# Minibinder design against the Cryomyces minteri AA1-like domain-containing protein

The target is the AA1-like domain-containing protein from Cryomyces minteri.

Target sequence: MRLAALASSTLFTLATAAPVLEKRFVEETPWHLTKFFAFTAAPGPDGVSAISFHFCDTNAGIEVETECSRTLPPGSGRSPVDPDTYYPCKNATVRFQFKGCREELQGFFQARRVGPPGLDVVTAFGSANTTLQIVESDAGTKAWSKSIDVPITALIA

Starting binder sequence: DRIVLNFGDPDYTLEDLIDQIIDQLEEIDDEDLDNITYTLTIGDQTFTSEDLGRIFAFFLKQQQ

The two are predicted to dock like this:
């Protein structure tokens, strides 16, 4: 009985330090992707598949801008990305996942951005269906867009 | 329509190459996109858009 009063205070003091984000922002500005380019090379020994885009987060207090890209070794003959994998950008606080063009020439883009260094680290997740210009040839399939907006859908501390 | 790619700067990256392709694609009317020909010239060598994956492979090999 006596031990419960003191032991309860002692046992729970270390677990409750998780910060409560009282100022959890819904970040209002979507991420802006520009010069989005994905190429899936046709099967063959010399084809290189690649993906590239510029990532920009202009939300106040964040302001992250980086290049995101990936290439496969020649002859892979498949999408430049595994649809279930997050890949780092040049600034590794940004990671992206792309589920390539499916039916109707659309893809699905997701990203996560770890917040800047500070007292509270926030990870933002964003996702969007992508509408892409698709050009198919004997060399492969290229999908591109001048710009894509990616709404932020979750902030996690 | 032809996309002409410049390569000669040792600091030129794959991102720069792809940006150059996209910049030139953006200048083409949507109705003409199916007829695009890429041309990459490095020294005396010329590659065409039928070889886009080869263009990337050749460029990456030159970077090593």
């Amino acid at each position: 009985m006596r031990l419960a009063a003191l032991a309860s205070s002692t046992l729970f003091t270390l677990a409750t330090a998780a910060p409560v984000l009282e100022k959890r922002f819904v970040e209002e500005t979507p991420w802006h992707l520009t010069k989005f380019f994905a190429f899936t090379a046709a099967p063959g020994p010399d084809g290189v598949s690649a993906i590239s885009f510029h990532f920009c987060d202009t939300n106040a207090g964040i302001e992250v801008e980086t290049e995101c890209s990936r290439t496969l070794p020649p002859g892979s003959g498949r999408s430049p990305v595994d649809p279930d994998t997050y890949y780092p950008c040049k600034n590794a606080t940004v990671r992206f996942q792309f589920k390539g063009c499916r039916e109707e020439l659309q893809g699905f883009f997701q990203a996560r951005r770890v917040g800047p260094p500070g007292l509270d680290v926030v990870t933002a997740f964003g996702s969007a269906n992508t509408t892409l210009q698709i050009v198919e040839s004997d060399a492969g399939t290229k999908a591109w867009s001048k710009s894509i907006d990616v709404p932020i859908t979750a902030l996690i501390a | 329509d032809r996309i002409v790619l410049n390569f000669g700067d040792p600091d030129y990256t794959l991102e720069d190459l792809i940006d150059q392709i996209i910049d030139q694609l953006e200048e083409i009317d949507d109705e003409d996109l199916d007829n695009i020909t890429y041309t990459l010239t490095i020294g005396d060598q010329t590659f065409t858009s039928e070889d886009l994956g080869r263009i990337f492979a050749f460029f990456l090999k030159q970077q090593q």

All structures and binding effects described here are predicted by computation, and none has been measured.

## Step 1: E15->V

The replacement E15->V, in the binder's first helix, is predicted to destabilize the complex severely. The glutamate lies against target S69 and forms a hydrogen bond with it, whereas the valine variant has no reliable binding pose. Valine is short, cannot hydrogen bond through its side chain and is less suited to a helix, any of which could contribute. The starting design remains the baseline.

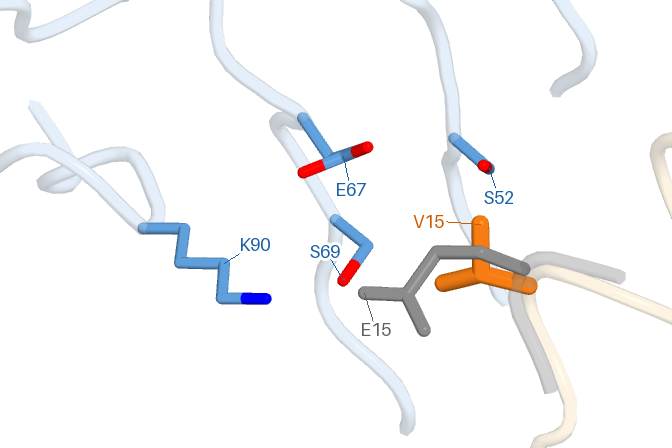
E15->V near target S52, E67, S69 and K90, with the old side chain in gray, the new one in orange and target residues in blue. Each close-up shows one of several predicted models, with close polar atoms joined by dashes; the text goes by what most predictions agree on, which may be fewer bonds.

## Step 2: L60->A

A large destabilization is predicted for L60->A, in the second helix. The leucine rests on target V48, and with alanine the binder cannot be placed with confidence. Shortening the side chain would remove a hydrophobic contact, though this variant alone does not establish that as the cause. The baseline keeps L60.

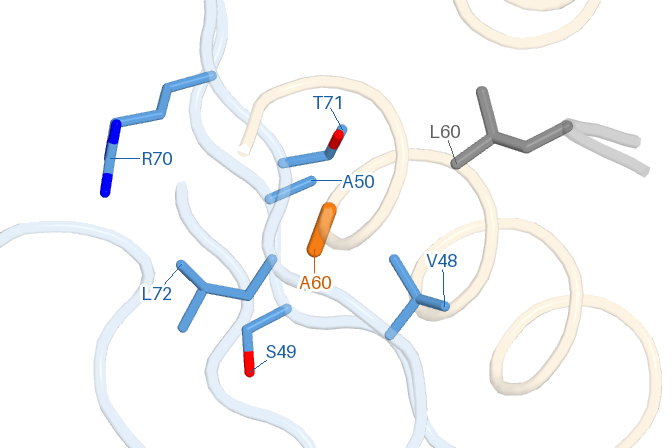
L60->A, laid onto the earlier design's pose, near target V48, A50, T71 and L72.

## Step 3: I18->F

I18->F is predicted to destabilize the complex strongly. From the first helix, the isoleucine sits against target F37 and S52, both in strands. No dependable pose emerges with phenylalanine. Both side chains are hydrophobic, so the likely difficulty is fitting a large, rigid ring between the helix and the target surface. The replacement is dropped.

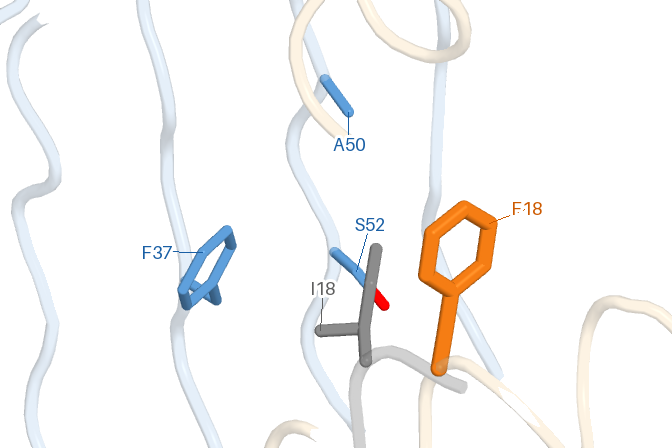
I18->F, laid onto the earlier design's pose, near target F37, A50 and S52.

## Step 4: G53->N

With G53->N, in the second helix, the complex is predicted to be far less stable. The glycine makes a backbone-to-backbone hydrogen bond with V48 in a target loop, while the asparagine variant has no well-defined placement. Such a bond brings the main chains close together, probably leaving little space for a side chain. G53 stays.

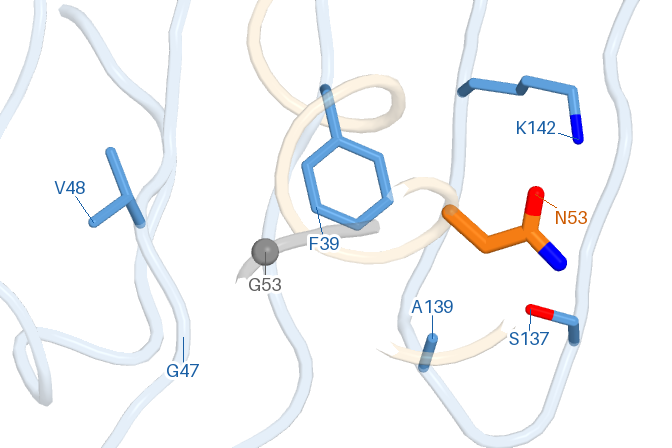
G53->N, laid onto the earlier design's pose, near target F39, G47, V48 and A139.

## Step 5: R54->K

The replacement R54->K is predicted to stabilize the complex greatly. In the second helix, the arginine only grazes D46 in a target loop, whereas the lysine settles against it. Elsewhere, binder E15 gains contact with target E67, binder I21 reaches target F37, and binder D30 forms a hydrogen bond with target Q133. Binder I22 loses contact with target W144.

Lysine keeps the positive charge in a slimmer side chain, which may fit better beside the aspartate. The distant changes suggest that the whole binder also sits a little differently. This variant becomes the baseline.

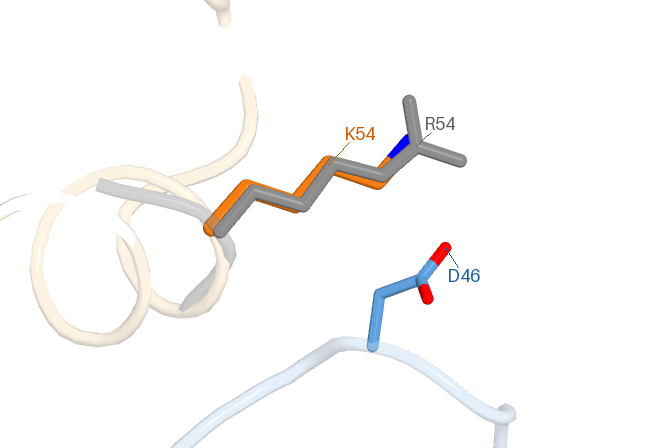
R54->K beside target D46.

## Step 6: I55->G

I55->G is predicted to cause a major destabilization. The isoleucine has no consistent contact with the target, so lost contacts do not explain why the glycine variant lacks a reliable pose. Glycine tends to weaken helices, and here it may loosen the second helix, which presents binder L52, G53 and F56 to the target. The baseline is unchanged.

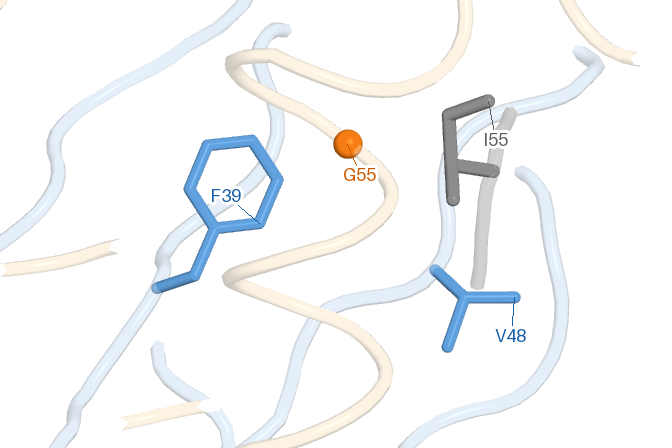
I55->G, laid onto the earlier design's pose, near target F39 and V48.

## Step 7: D19->A

Prediction has D19->A stabilizing the complex. Both the aspartate and the alanine lie against target K35 from the first helix, and binder I22 now regains its contact with target W144. The aspartate makes no salt bridge with K35 in the baseline, so its charge may contribute little. Alanine favors a helix and costs less to shield from water, which could account for the gain. The new baseline carries A19 and K54.

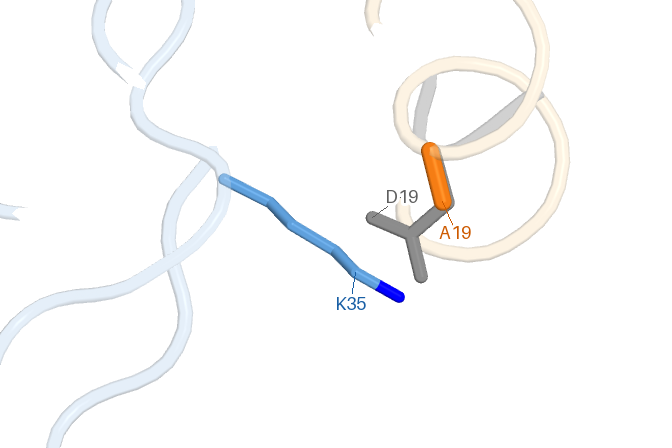
D19->A beside target K35.

## Step 8: Y38->I

In the binder's second strand, Y38->I is predicted to destabilize the complex sharply. The tyrosine forms a hydrogen bond with target K142 in the starting design but only brushes it in the current baseline. The isoleucine variant yields no trustworthy pose. So marginal a contact hardly explains the result, and the ring may instead support the binder's own fold. Y38 is retained.

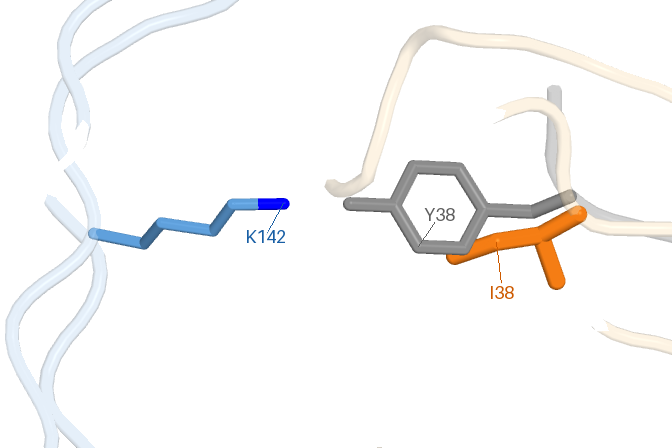
Y38->I beside target K142.

## Step 9: G53->W

A much less stable complex is predicted for G53->W. The glycine's backbone hydrogen bond with target V48 gives way to an uncertain placement of the whole binder. Polar asparagine and bulky aromatic tryptophan have the same effect here, which suggests a shortage of room or a need for glycine's backbone flexibility. The baseline keeps the glycine.

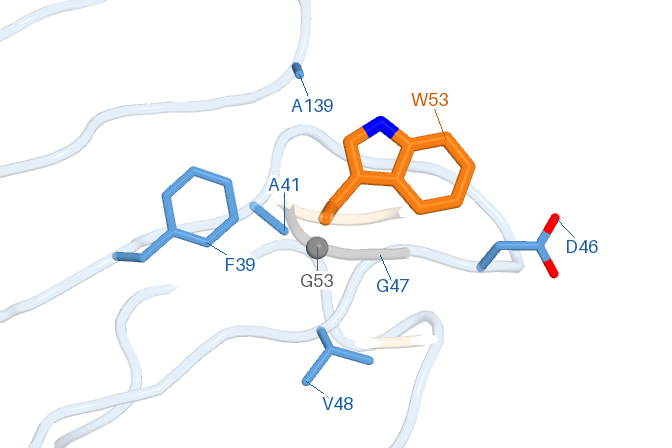
G53->W near target F39, D46, G47, V48 and A139.

## Step 10: D30->E

D30->E, in a binder loop, leaves the predicted stability of the complex about the same. The aspartate is by now only in marginal contact with target Q133, and the glutamate finds no lasting partner. The charge is preserved and little contact is at stake, which probably explains the tolerance. The replacement is not carried forward.

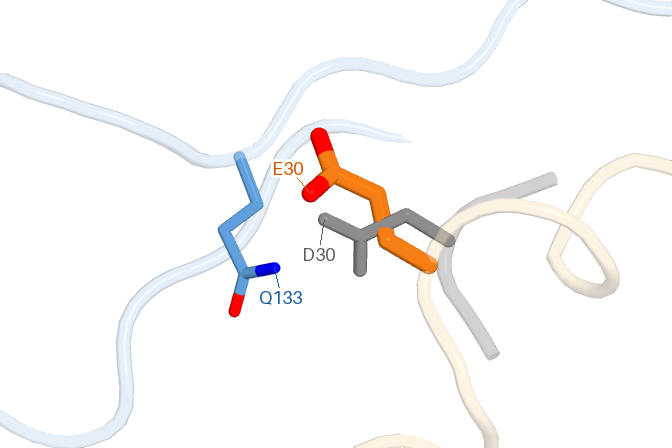
D30->E near target Q133.

## Step 11: D23->T

D23->T is predicted neither to stabilize nor to destabilize the complex appreciably. This first-helix aspartate forms a salt bridge with target K35 in the starting design, but in the baseline it merely skims target K146. Threonine makes no regular contact. The negative charge appears dispensable in this setting, despite the nearby lysines. D23 stays in the baseline.

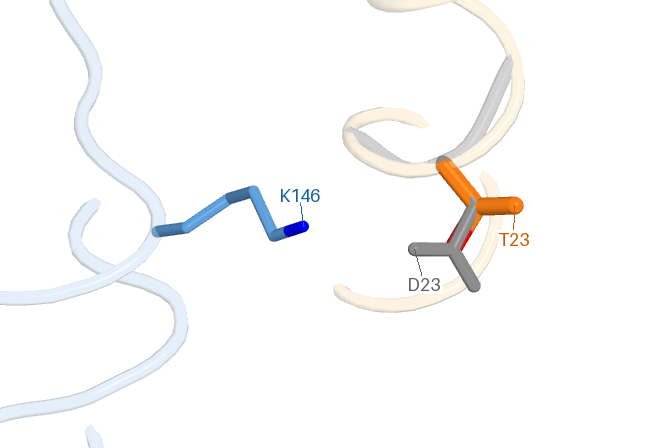
D23->T near target K146.

## Step 12: L25->I

Predicted stability is essentially unchanged by L25->I, in the first helix. The leucine lies on target W144. Isoleucine keeps that contact and adds target K142, while binder L14 reaches target S52. The two side chains have the same size and similar hydrophobicity, and either seems able to cover the tryptophan. The extra contacts bring no clear benefit, and L25 remains.

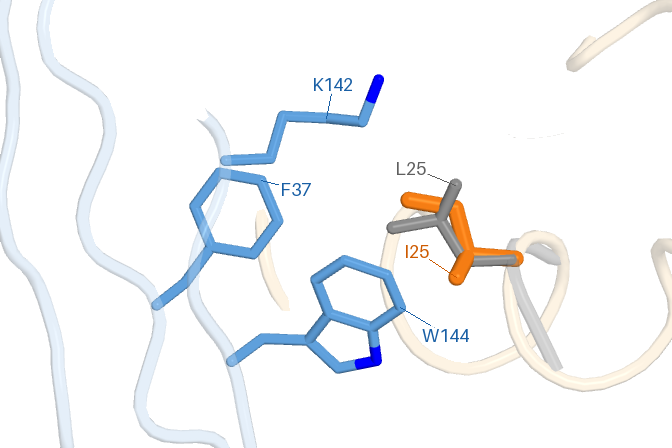
L25->I near target F37, K142 and W144.

## Step 13: L52->D

The replacement L52->D is predicted to destabilize the complex heavily. From the second helix, the leucine nestles against target F37, F39 and K142. With aspartate there is no credible pose. A short, charged side chain is a poor partner for aromatic rings, and the cost of removing its water likely outweighs any attraction to K142. The baseline keeps L52.

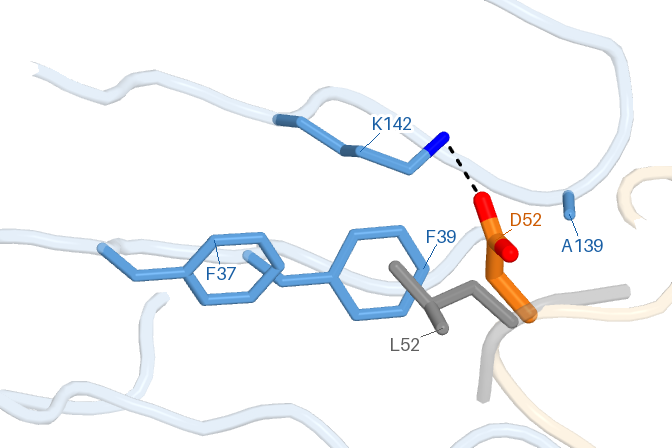
L52->D near target F37, F39, A139 and K142.

## Step 14: I18->V

I18->V is predicted to stabilize the complex. Valine retains the isoleucine's contacts with target F37 and S52. Around it, binder L14 reaches target S52, binder E15 forms a salt bridge with target K35, and binder L25 meets target K142. Binder L52 loses its contact with K142.

Taken with the phenylalanine result in step 3, this suggests a tight site where a smaller hydrophobic side chain lets the first helix seat better. V18 joins A19 and K54 in the baseline.

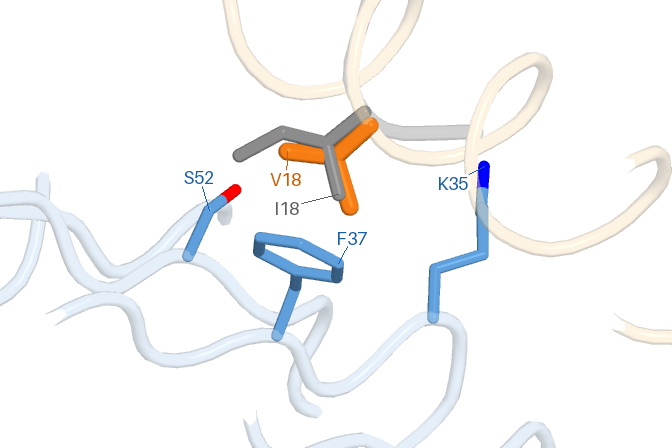
I18->V near target K35, F37 and S52.

## Step 15: I21->L

With I21->L, in the first helix, the prediction is a destabilized complex. Both side chains touch target F37. Binder Y38 gains a hydrogen bond with target K142 and binder L52 regains contact with it, but binder L33 loses its backbone hydrogen bond to that same lysine. The different branching of leucine may shift the binder into a less favorable arrangement, although the contacts do not settle the cause. I21 is kept.

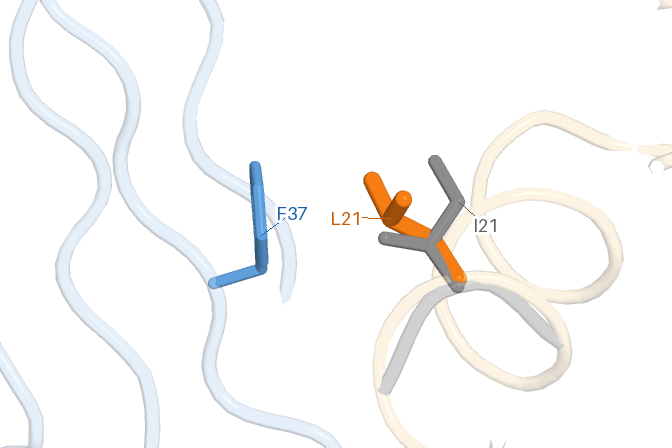
I21->L beside target F37.

## Step 16: L60->S

L60->S has little effect on the predicted stability of the complex. The leucine now rests on target V48 and T71, and serine keeps neither contact consistently. These contacts therefore seem unnecessary in this baseline, even though alanine is predicted to be very damaging in step 2. The intervening replacements may have made the pose less dependent on L60, but both the background and the new residue differ, so this is uncertain. The baseline does not change.

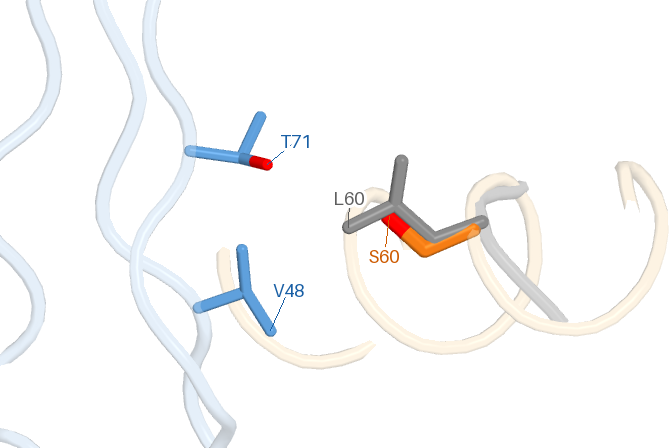
L60->S near target V48 and T71.

## Step 17: D51->N

No appreciable stabilization or destabilization is predicted for D51->N, in the loop before the second helix. Aspartate and asparagine both lie against target A139. They are nearly the same shape, and alanine offers no charged partner, so the charge probably matters little to this contact. D51 is retained.

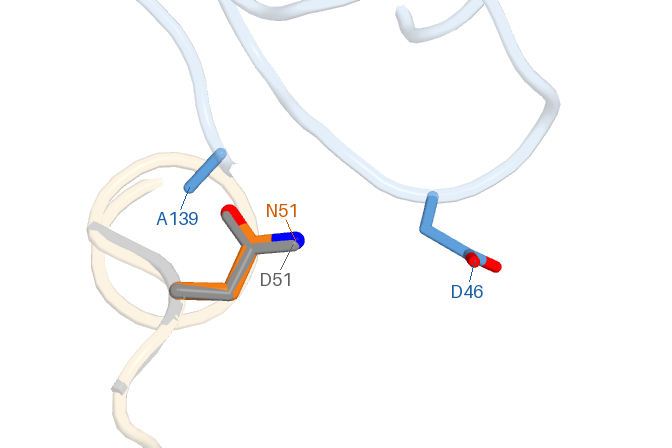
D51->N near target D46 and A139.

## The final design

The best design is the baseline from step 14, which carries I18->V, D19->A and R54->K. It is predicted to form a far more stable complex than the starting design, and its interface is modelled with confidence.

Final binder sequence: DRIVLNFGDPDYTLEDLVAQIIDQLEEIDDEDLDNITYTLTIGDQTFTSEDLGKIFAFFLKQQQ

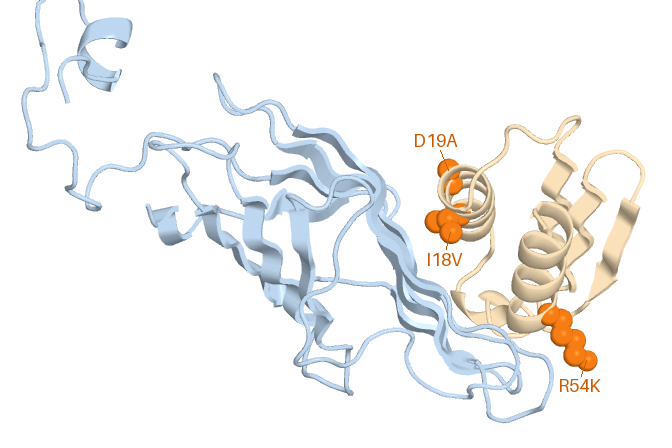
The whole final complex, with the target in pale blue, the binder in pale orange and the side chains that differ from the start as orange spheres.

## What the target wants from a binder

The predictions favor closely fitted hydrophobic side chains over target F37, F39 and W144. Binder V18, I21, I22, L52 and F56 cover F37, with L52 and F56 extending onto F39, while binder I22, L25 and L33 cover W144. Shape matters: valine is preferred at binder position 18 and isoleucine at 21, whereas 25 accepts leucine or isoleucine. The roles of binder I22, L33 and F56 rest on modelled contacts alone, since none is replaced.

At the target's D46 to V48 loop, the predictions favor binder G53 for the close backbone hydrogen bond and lysine over arginine at 54. Near target K35, they favor alanine over aspartate at binder position 19. Binder E15, which ends up with a salt bridge to target K35 and a hydrogen bond to target H54, is best kept long and polar. Binder positions 23, 30 and 51 tolerate the polar replacements tried, and tolerance at 60 may depend on the rest of the design.

The predictions argue against a bulky ring at binder position 18, a negative charge at 52 and added side-chain bulk at 53. They also favor keeping binder Y38 and I55, which have little direct contact with the final target surface but may hold the binder in shape.